# Sequence Determinants of a Minibinder Interface on a BolA Family Regulator

## The target and its binding face

The target was a BolA family transcriptional regulator from bacteria, and the sequence modelled may represent only one domain of it.

Target sequence: MENAQLLQSLEAVAGELAVEIRQEDLEGSSGGLYRLHGHACILVDRNLSVSERVDLMARSLARLPLDGVFMPPTVRQLLENRATPPPEASDAERP

The binder was a minibinder of 83 residues.

Starting sequence of the binder: SNVSITFDPNKKEWILDIDGKKITIKADLSEEGAKKIATILKNASKRGSVRIEGYTFKIIDGILFLFDENGEVLEAAELKDLQ

Every structure and every outcome described here was computed, and none was measured in the laboratory.

The site on the target combined several kinds of surface. Leu26, Tyr34, Leu36 and Leu43 offered nonpolar or aromatic contacts, and Ser29 to Gly32 formed a small, flexible stretch with exposed backbone. Around these lay charged residues: Arg22 and Arg59 were basic, Glu24 and Glu27 acidic. The starting binder met this face with strands 5, 6 and 7 and the loop between the last two. In each round, mutations were introduced into the parent sequence, the best design up to that point.

## Strands 5 and 6 and the Gly71–Val73 loop

With phenylalanine 65 to isoleucine, phenylalanine 67 to glutamate and valine 73 to serine, the binder was predicted to bind the target far less avidly, and the parent sequence was kept. In the parent, Phe65 lay against the target's Tyr34 and Leu43, Phe67 covered Leu26, Ser29 and Leu43, and Val73 touched Gly31 to Tyr34 while its backbone bonded to that of Gly31. The mutant could not be placed reliably on the target. A likely contributor was the charge of Glu67 facing a largely nonpolar patch, though the three changes were not separated.

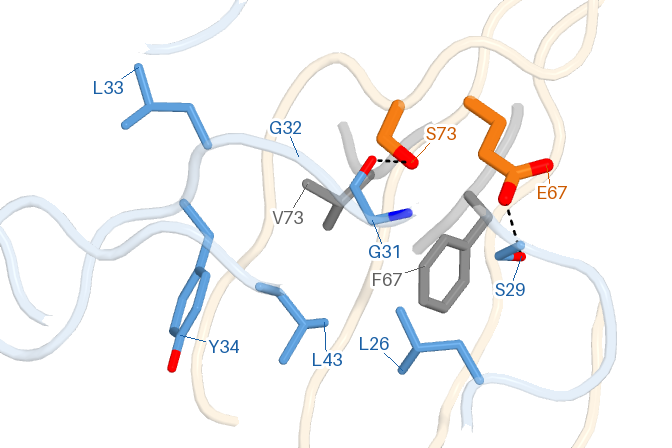
Close-up of valine 73 to serine and phenylalanine 67 to glutamate, with the old side chains in gray, the new ones in orange and target residues, including Leu26, Tyr34 and Leu43, in blue. These views use one predicted model apiece and draw its polar contacts as dashes; a bond that most other predictions lack is treated as absent in the text.

When lysine 58 to aspartate, isoleucine 60 to phenylalanine and glutamate 78 to lysine were introduced into the second round's binder, binding was predicted to weaken greatly; the parent sequence stood. Lys58 had hydrogen-bonded to the backbone of the target's Leu26 and Glu27, whereas Asp58 only grazed Asp25 and Leu26. Phe60 kept the contact with Glu24 and added Leu26 and Leu43. Lys78 still touched Leu36 and His37 but lost the hydrogen bond to His37. Placing a negative charge at position 58, close to acidic target residues, probably counted against the combination.

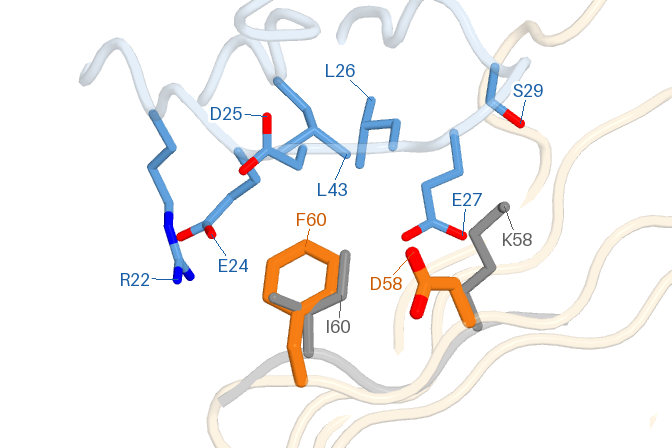
Close-up of isoleucine 60 to phenylalanine and lysine 58 to aspartate, with target residues including Glu24, Leu26 and Glu27.

In this model, arginine 47 to tryptophan, isoleucine 60 to leucine and glycine 71 to alanine appeared to leave the binder much worse at binding the target, so none was carried forward. Arg47 had made only a marginal contact with Asp25, which Trp47 lost. Leu60 still rested against Glu24. Gly71 had paired through its backbone with Ser30 and Gly31 of the target; Ala71 retained only the Ser30 bond and pressed on Ser29. The added methyl group may have disturbed this close backbone pairing, but the round did not isolate it.

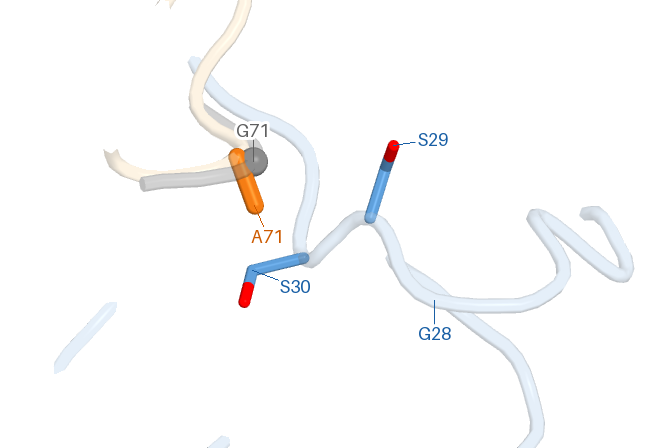
Close-up of glycine 71 to alanine, with target residues Gly28, Ser29 and Ser30.

## Positions 60, 65 and 67 on the central strands

With isoleucine 60 to asparagine, glutamate 78 to glutamine and aspartate 81 to asparagine, the binder was predicted to bind less avidly, and the parent sequence was retained. Asn60 replaced the nonpolar contact with the target's Glu24 by a hydrogen bond. Gln78 touched His37 but lost both its hydrogen bond and its contact with Leu36, and Asn81 lost a faint contact with His37. Lys58 gained contact with Leu26. The loss of two negative charges near His37 may have mattered, although the contributions remained entangled.

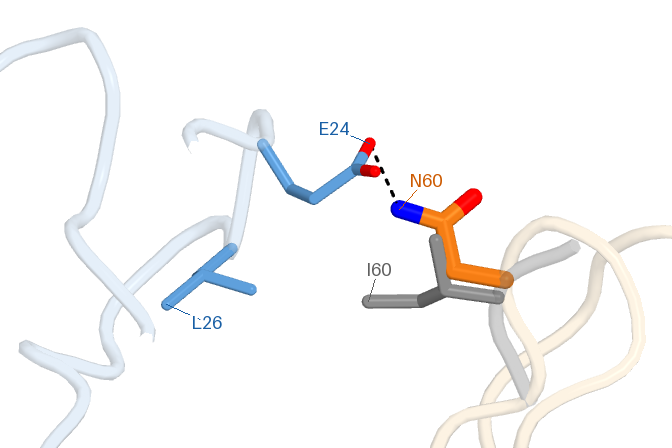
Close-up of isoleucine 60 to asparagine, with target residues Glu24 and Leu26.

When phenylalanine 67 to threonine was introduced alone, binding was predicted to weaken severely, and the mutation was dropped. Phe67 had covered the target's Leu26, Ser29 and Leu43; with Thr67, no dependable placement of the binder emerged. Threonine is smaller and more polar, and probably could not replace the broad aromatic surface.

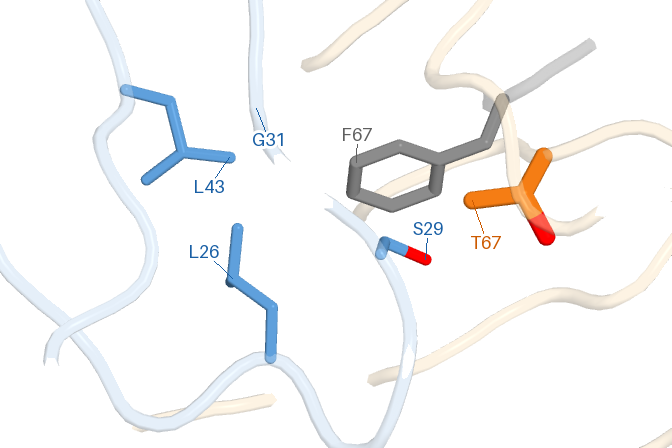
Close-up of phenylalanine 67 to threonine, with target residues Leu26, Ser29, Gly31 and Leu43.

In this model, phenylalanine 65 to valine, glutamate 72 to leucine and alanine 77 to glutamate appeared to leave the binder no better or worse at binding the target, and the parent sequence was unchanged. Val65 kept Leu43 but lost Tyr34. Leu72 gave up the salt bridge to the target's Arg59 yet still lay against that residue. Position 77 stayed at the margin of Leu36. Elsewhere, Ser49 gained hydrogen bonds to Glu27, and Lys58 exchanged its bond to the backbone of Leu26 for a salt bridge with Glu27. These gains may have offset the losses.

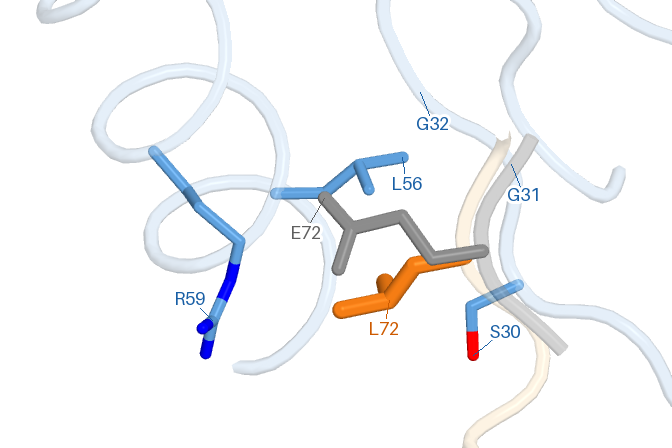
Close-up of glutamate 72 to leucine, with target residues including Ser30, Leu56 and Arg59.

With phenylalanine 67 to methionine as the only change, the binder was predicted to bind the target less avidly, and phenylalanine was kept. Met67 still touched the target's Leu26 and Ser29 but no longer reached Leu43. Methionine is nonpolar but not aromatic, so it probably preserved only part of the original contact.

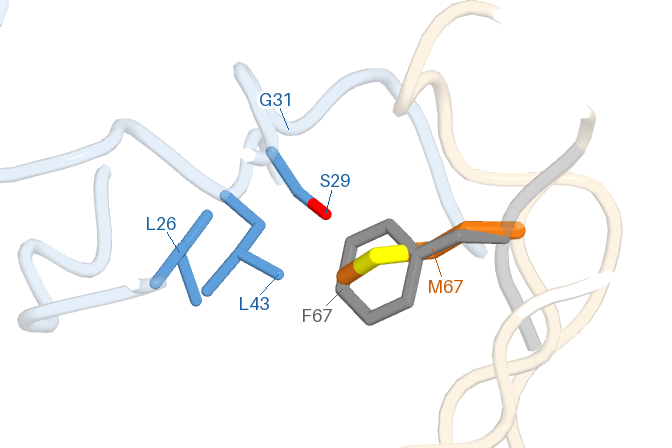
Close-up of phenylalanine 67 to methionine, with target residues Leu26, Ser29, Gly31 and Leu43.

## Helix 1, strand 7 and the loop before it

When lysine 36 to glutamate was introduced into the binder, binding was predicted to stay about the same, and the parent sequence was not replaced. Position 36, in helix 1, had no steady contact with the target before or after. Even a reversal of charge there probably mattered little because it lay away from the interface. Lys58 gained contact with the target's Leu26, without a noticeable change in outcome.

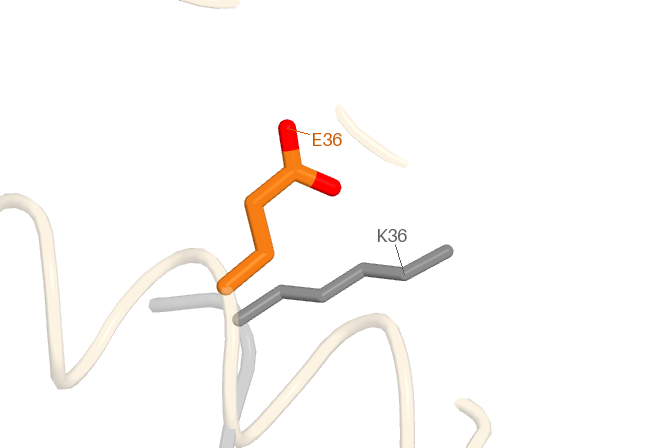
Close-up of lysine 36 to glutamate, with no target residue near enough to be drawn.

In this model, alanine 77 to isoleucine appeared to leave the binder better at binding the target, and it entered the parent sequence. Ala77 had only skimmed the target's Leu36, and Ile77 made no steady contact at all. The neighbouring Glu78 gained contact with His37. That small change did not convincingly account for the improvement.

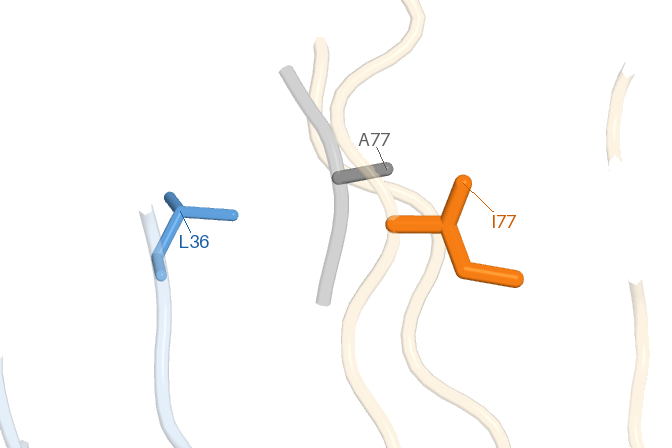
Close-up of alanine 77 to isoleucine, with target residue Leu36.

With glutamate 72 to serine, the binder was predicted to bind the target less avidly, and the parent sequence was kept. The salt bridge to the target's Arg59 was reduced to a faint contact with Gly31 and Arg59. Val73 lost Leu33 and Tyr34 while gaining Leu43, and Arg47 lost a hydrogen bond to the backbone of Asp25. Serine, small and uncharged, probably could not replace glutamate's attraction to Arg59.

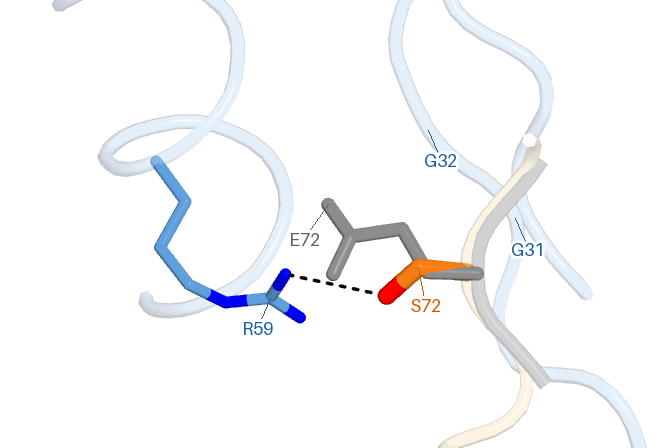
Close-up of glutamate 72 to serine, with target residues Gly31, Gly32 and Arg59.

When glutamate 72 to phenylalanine, valine 73 to leucine and leucine 74 to isoleucine were introduced together, binding was predicted to improve, and all three joined the parent sequence. Phe72 lost the salt bridge but lay against the target's Ser30, Leu56 and Arg59. Leu73 kept its backbone pairing with Gly31 and its contacts with Gly31, Gly32 and Tyr34, exchanging Leu33 for Leu43. Position 74 had no steady contact either way, and Arg47 lost its bond to the backbone of Asp25. The larger nonpolar surface at position 72 may have compensated for the lost charge, but the gain belonged to the set.

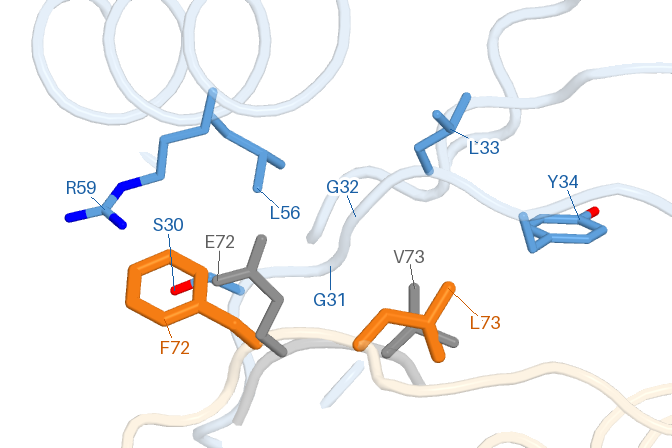
Close-up of valine 73 to leucine and glutamate 72 to phenylalanine, with target residues including Tyr34, Leu56 and Arg59.

## Positions 58, 73 and 78 around the site

In this model, isoleucine 63 to valine, leucine 73 to arginine and glutamate 78 to aspartate appeared to leave the binder much worse at binding the target, and the parent sequence was untouched. Ile63 had rested on the target's Leu36, Leu73 on Gly31, Gly32, Tyr34 and Leu43, and Glu78 on Leu36 and His37. None of these contacts could be traced afterwards, because the binder had no trustworthy placement. The charge of Arg73 was probably ill suited to a position that had made mostly nonpolar contacts, though the round did not prove it responsible.

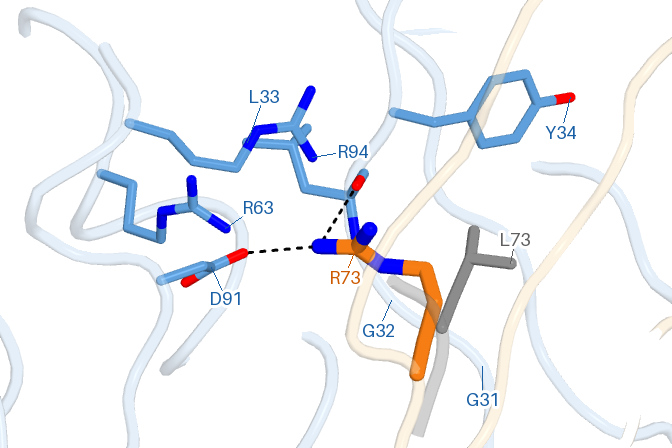
Close-up of leucine 73 to arginine, with target residues including Gly31, Tyr34, Arg63 and Asp91.

With lysine 58 to asparagine, phenylalanine 67 to alanine and alanine 76 to leucine, the binder was predicted to bind far less avidly, and none was kept. Asn58 still touched the target's Leu26 and hydrogen-bonded to Ser29 and to the backbone of Glu27. Ala67, however, scarcely met Ser29, while Leu76 remained against Tyr34. Thr56 gained Gly28, and Ile63 lost Leu36. The loss of aromatic bulk at position 67 was a probable contributor.

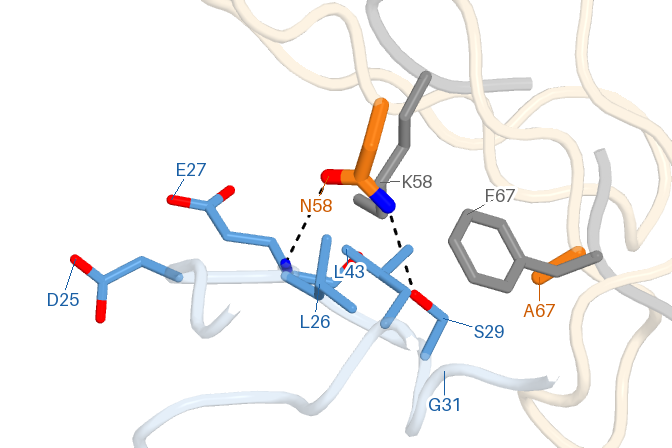
Close-up of lysine 58 to asparagine and phenylalanine 67 to alanine, with target residues including Leu26, Ser29 and Leu43.

When glycine 48 to leucine, glutamate 75 to glutamine and glutamate 78 to aspartate were introduced, binding was predicted to improve, and the set became part of the parent sequence. Positions 48 and 75 had no steady target contact before or after. Asp78 still lay against the target's Leu36 and His37 but lost its hydrogen bond to His37, while Asp81 gained one to the same residue. An acidic partner for His37 was thus preserved, which may have helped; the contacts did not otherwise explain the gain.

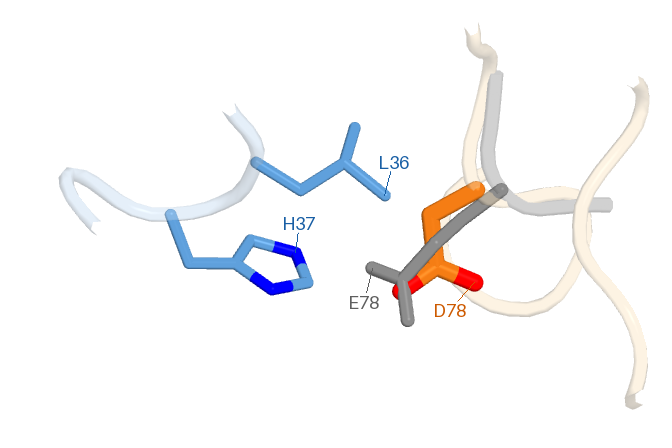
Close-up of glutamate 78 to aspartate, with target residues Leu36 and His37.

## Position 76 and the neighbouring strands

In this model, alanine 76 to leucine, tested alone, appeared to leave the binder much worse at binding the target, and alanine was retained. Both side chains rested against the target's Tyr34, but with Leu76 the nearby Leu73 lost its contact with Gly31. The extra bulk probably fitted poorly beside Tyr34.

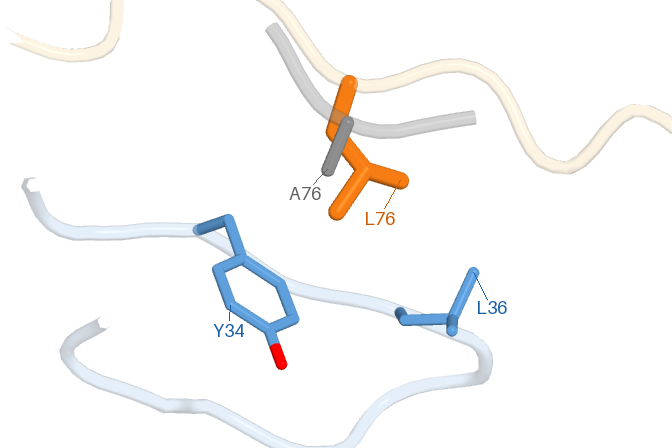
Close-up of alanine 76 to leucine, with target residues Tyr34 and Leu36.

With aspartate 61 to asparagine, phenylalanine 67 to tyrosine and aspartate 78 to glutamate, the binder was predicted to bind far less avidly, and the parent sequence remained. Asn61 exchanged a salt bridge with the target's Arg22 for a hydrogen bond to Glu24. Tyr67 lost Leu26 and Leu43, keeping Ser29 and bonding to the backbone of Ser30. Glu78 regained a hydrogen bond to His37. The whole binder shifted: Lys58 left Leu26 for a bond to Ser29, Ile63 reached Arg22, and Gly71 lost its backbone pairing with Ser30 and Gly31, keeping only a different bond to Ser30. Losing the charge pair with Arg22 may have contributed.

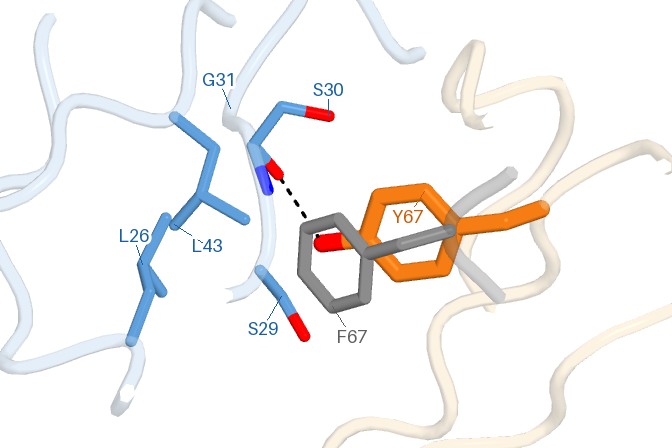
Close-up of phenylalanine 67 to tyrosine, with target residues including Leu26, Ser30 and Leu43.

When isoleucine 60 to tyrosine, leucine 73 to asparagine and alanine 76 to tyrosine were introduced, binding was predicted to weaken drastically, and the parent sequence was left intact. Ile60 had touched the target's Glu24, Leu73 the Gly31, Gly32 and Tyr34 surface, and Ala76 Tyr34. The mutant had no credible placement. The bulk of Tyr76 and the polarity of Asn73 were both plausible causes, but they could not be separated.

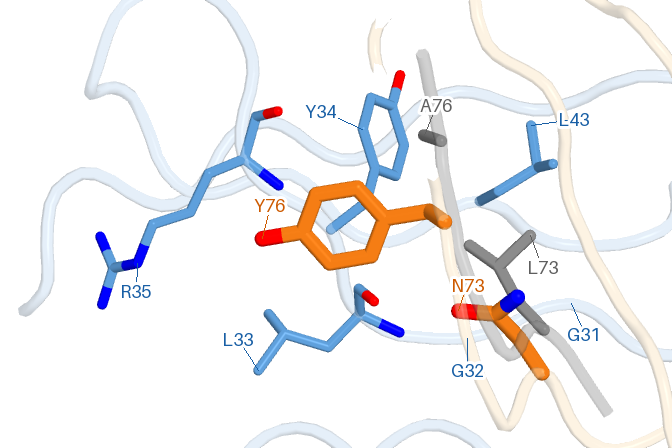
Close-up of leucine 73 to asparagine and alanine 76 to tyrosine, with target residues including Gly31, Tyr34 and Leu43.

## The resulting binder

The best design overall was the parent sequence left after the last round. It combined alanine 77 to isoleucine with the two accepted sets at positions 72, 73 and 74 and at positions 48, 75 and 78. It was predicted to bind much better than the starting design.

Final sequence of the binder: SNVSITFDPNKKEWILDIDGKKITIKADLSEEGAKKIATILKNASKRLSVRIEGYTFKIIDGILFLFDENGFLIQAIDLKDLQ

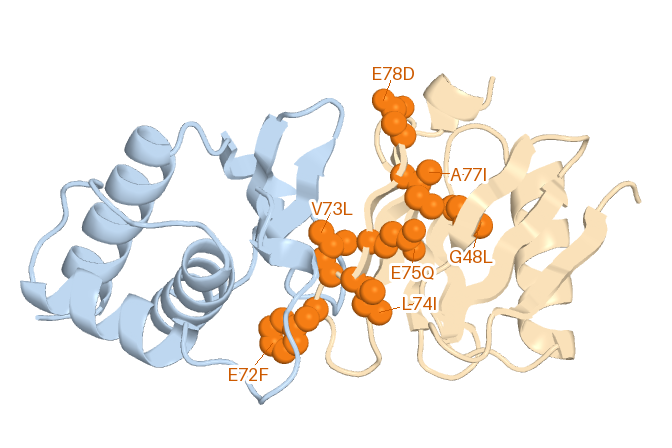
The whole final complex, with the target in pale blue, the binder in pale orange and the side chains that differ from the start as orange spheres.

## What the target wants from a binder

The predictions most clearly favored phenylalanine at position 67, against the target's Leu26, Ser29 and Leu43. Threonine and methionine each weakened predicted binding on their own, and glutamate, alanine and tyrosine appeared only in losing combinations. Position 76 favored a small residue beside Tyr34: leucine alone was strongly unfavorable, and tyrosine failed in company.

At position 72, a large nonpolar side chain over Arg59 and Leu56, or an acidic one paired with Arg59, seemed preferable to serine, although phenylalanine and leucine were never tested alone. Position 73 appeared to want a nonpolar side chain such as valine or leucine; serine, arginine and asparagine all occurred in failed sets.

The remaining advice is more tentative. The predictions favored keeping Lys58 near the backbone of Leu26, Ile60 beside Glu24, Asp61 opposite Arg22, Ile63 on Leu36, and Gly71 for its backbone pairing with Ser30 and Gly31. Phe65 suited Tyr34 and Leu43, though valine was tolerated in one combination. Near His37, acidic residues at positions 78 and 81 seemed preferable to their neutral or basic replacements. Isoleucine at position 77 was favored for reasons the contacts did not reveal. Above all, the predictions advised against placing charge or polarity in the nonpolar contacts, extra bulk beside Tyr34, or negative charge near the target's acidic residues.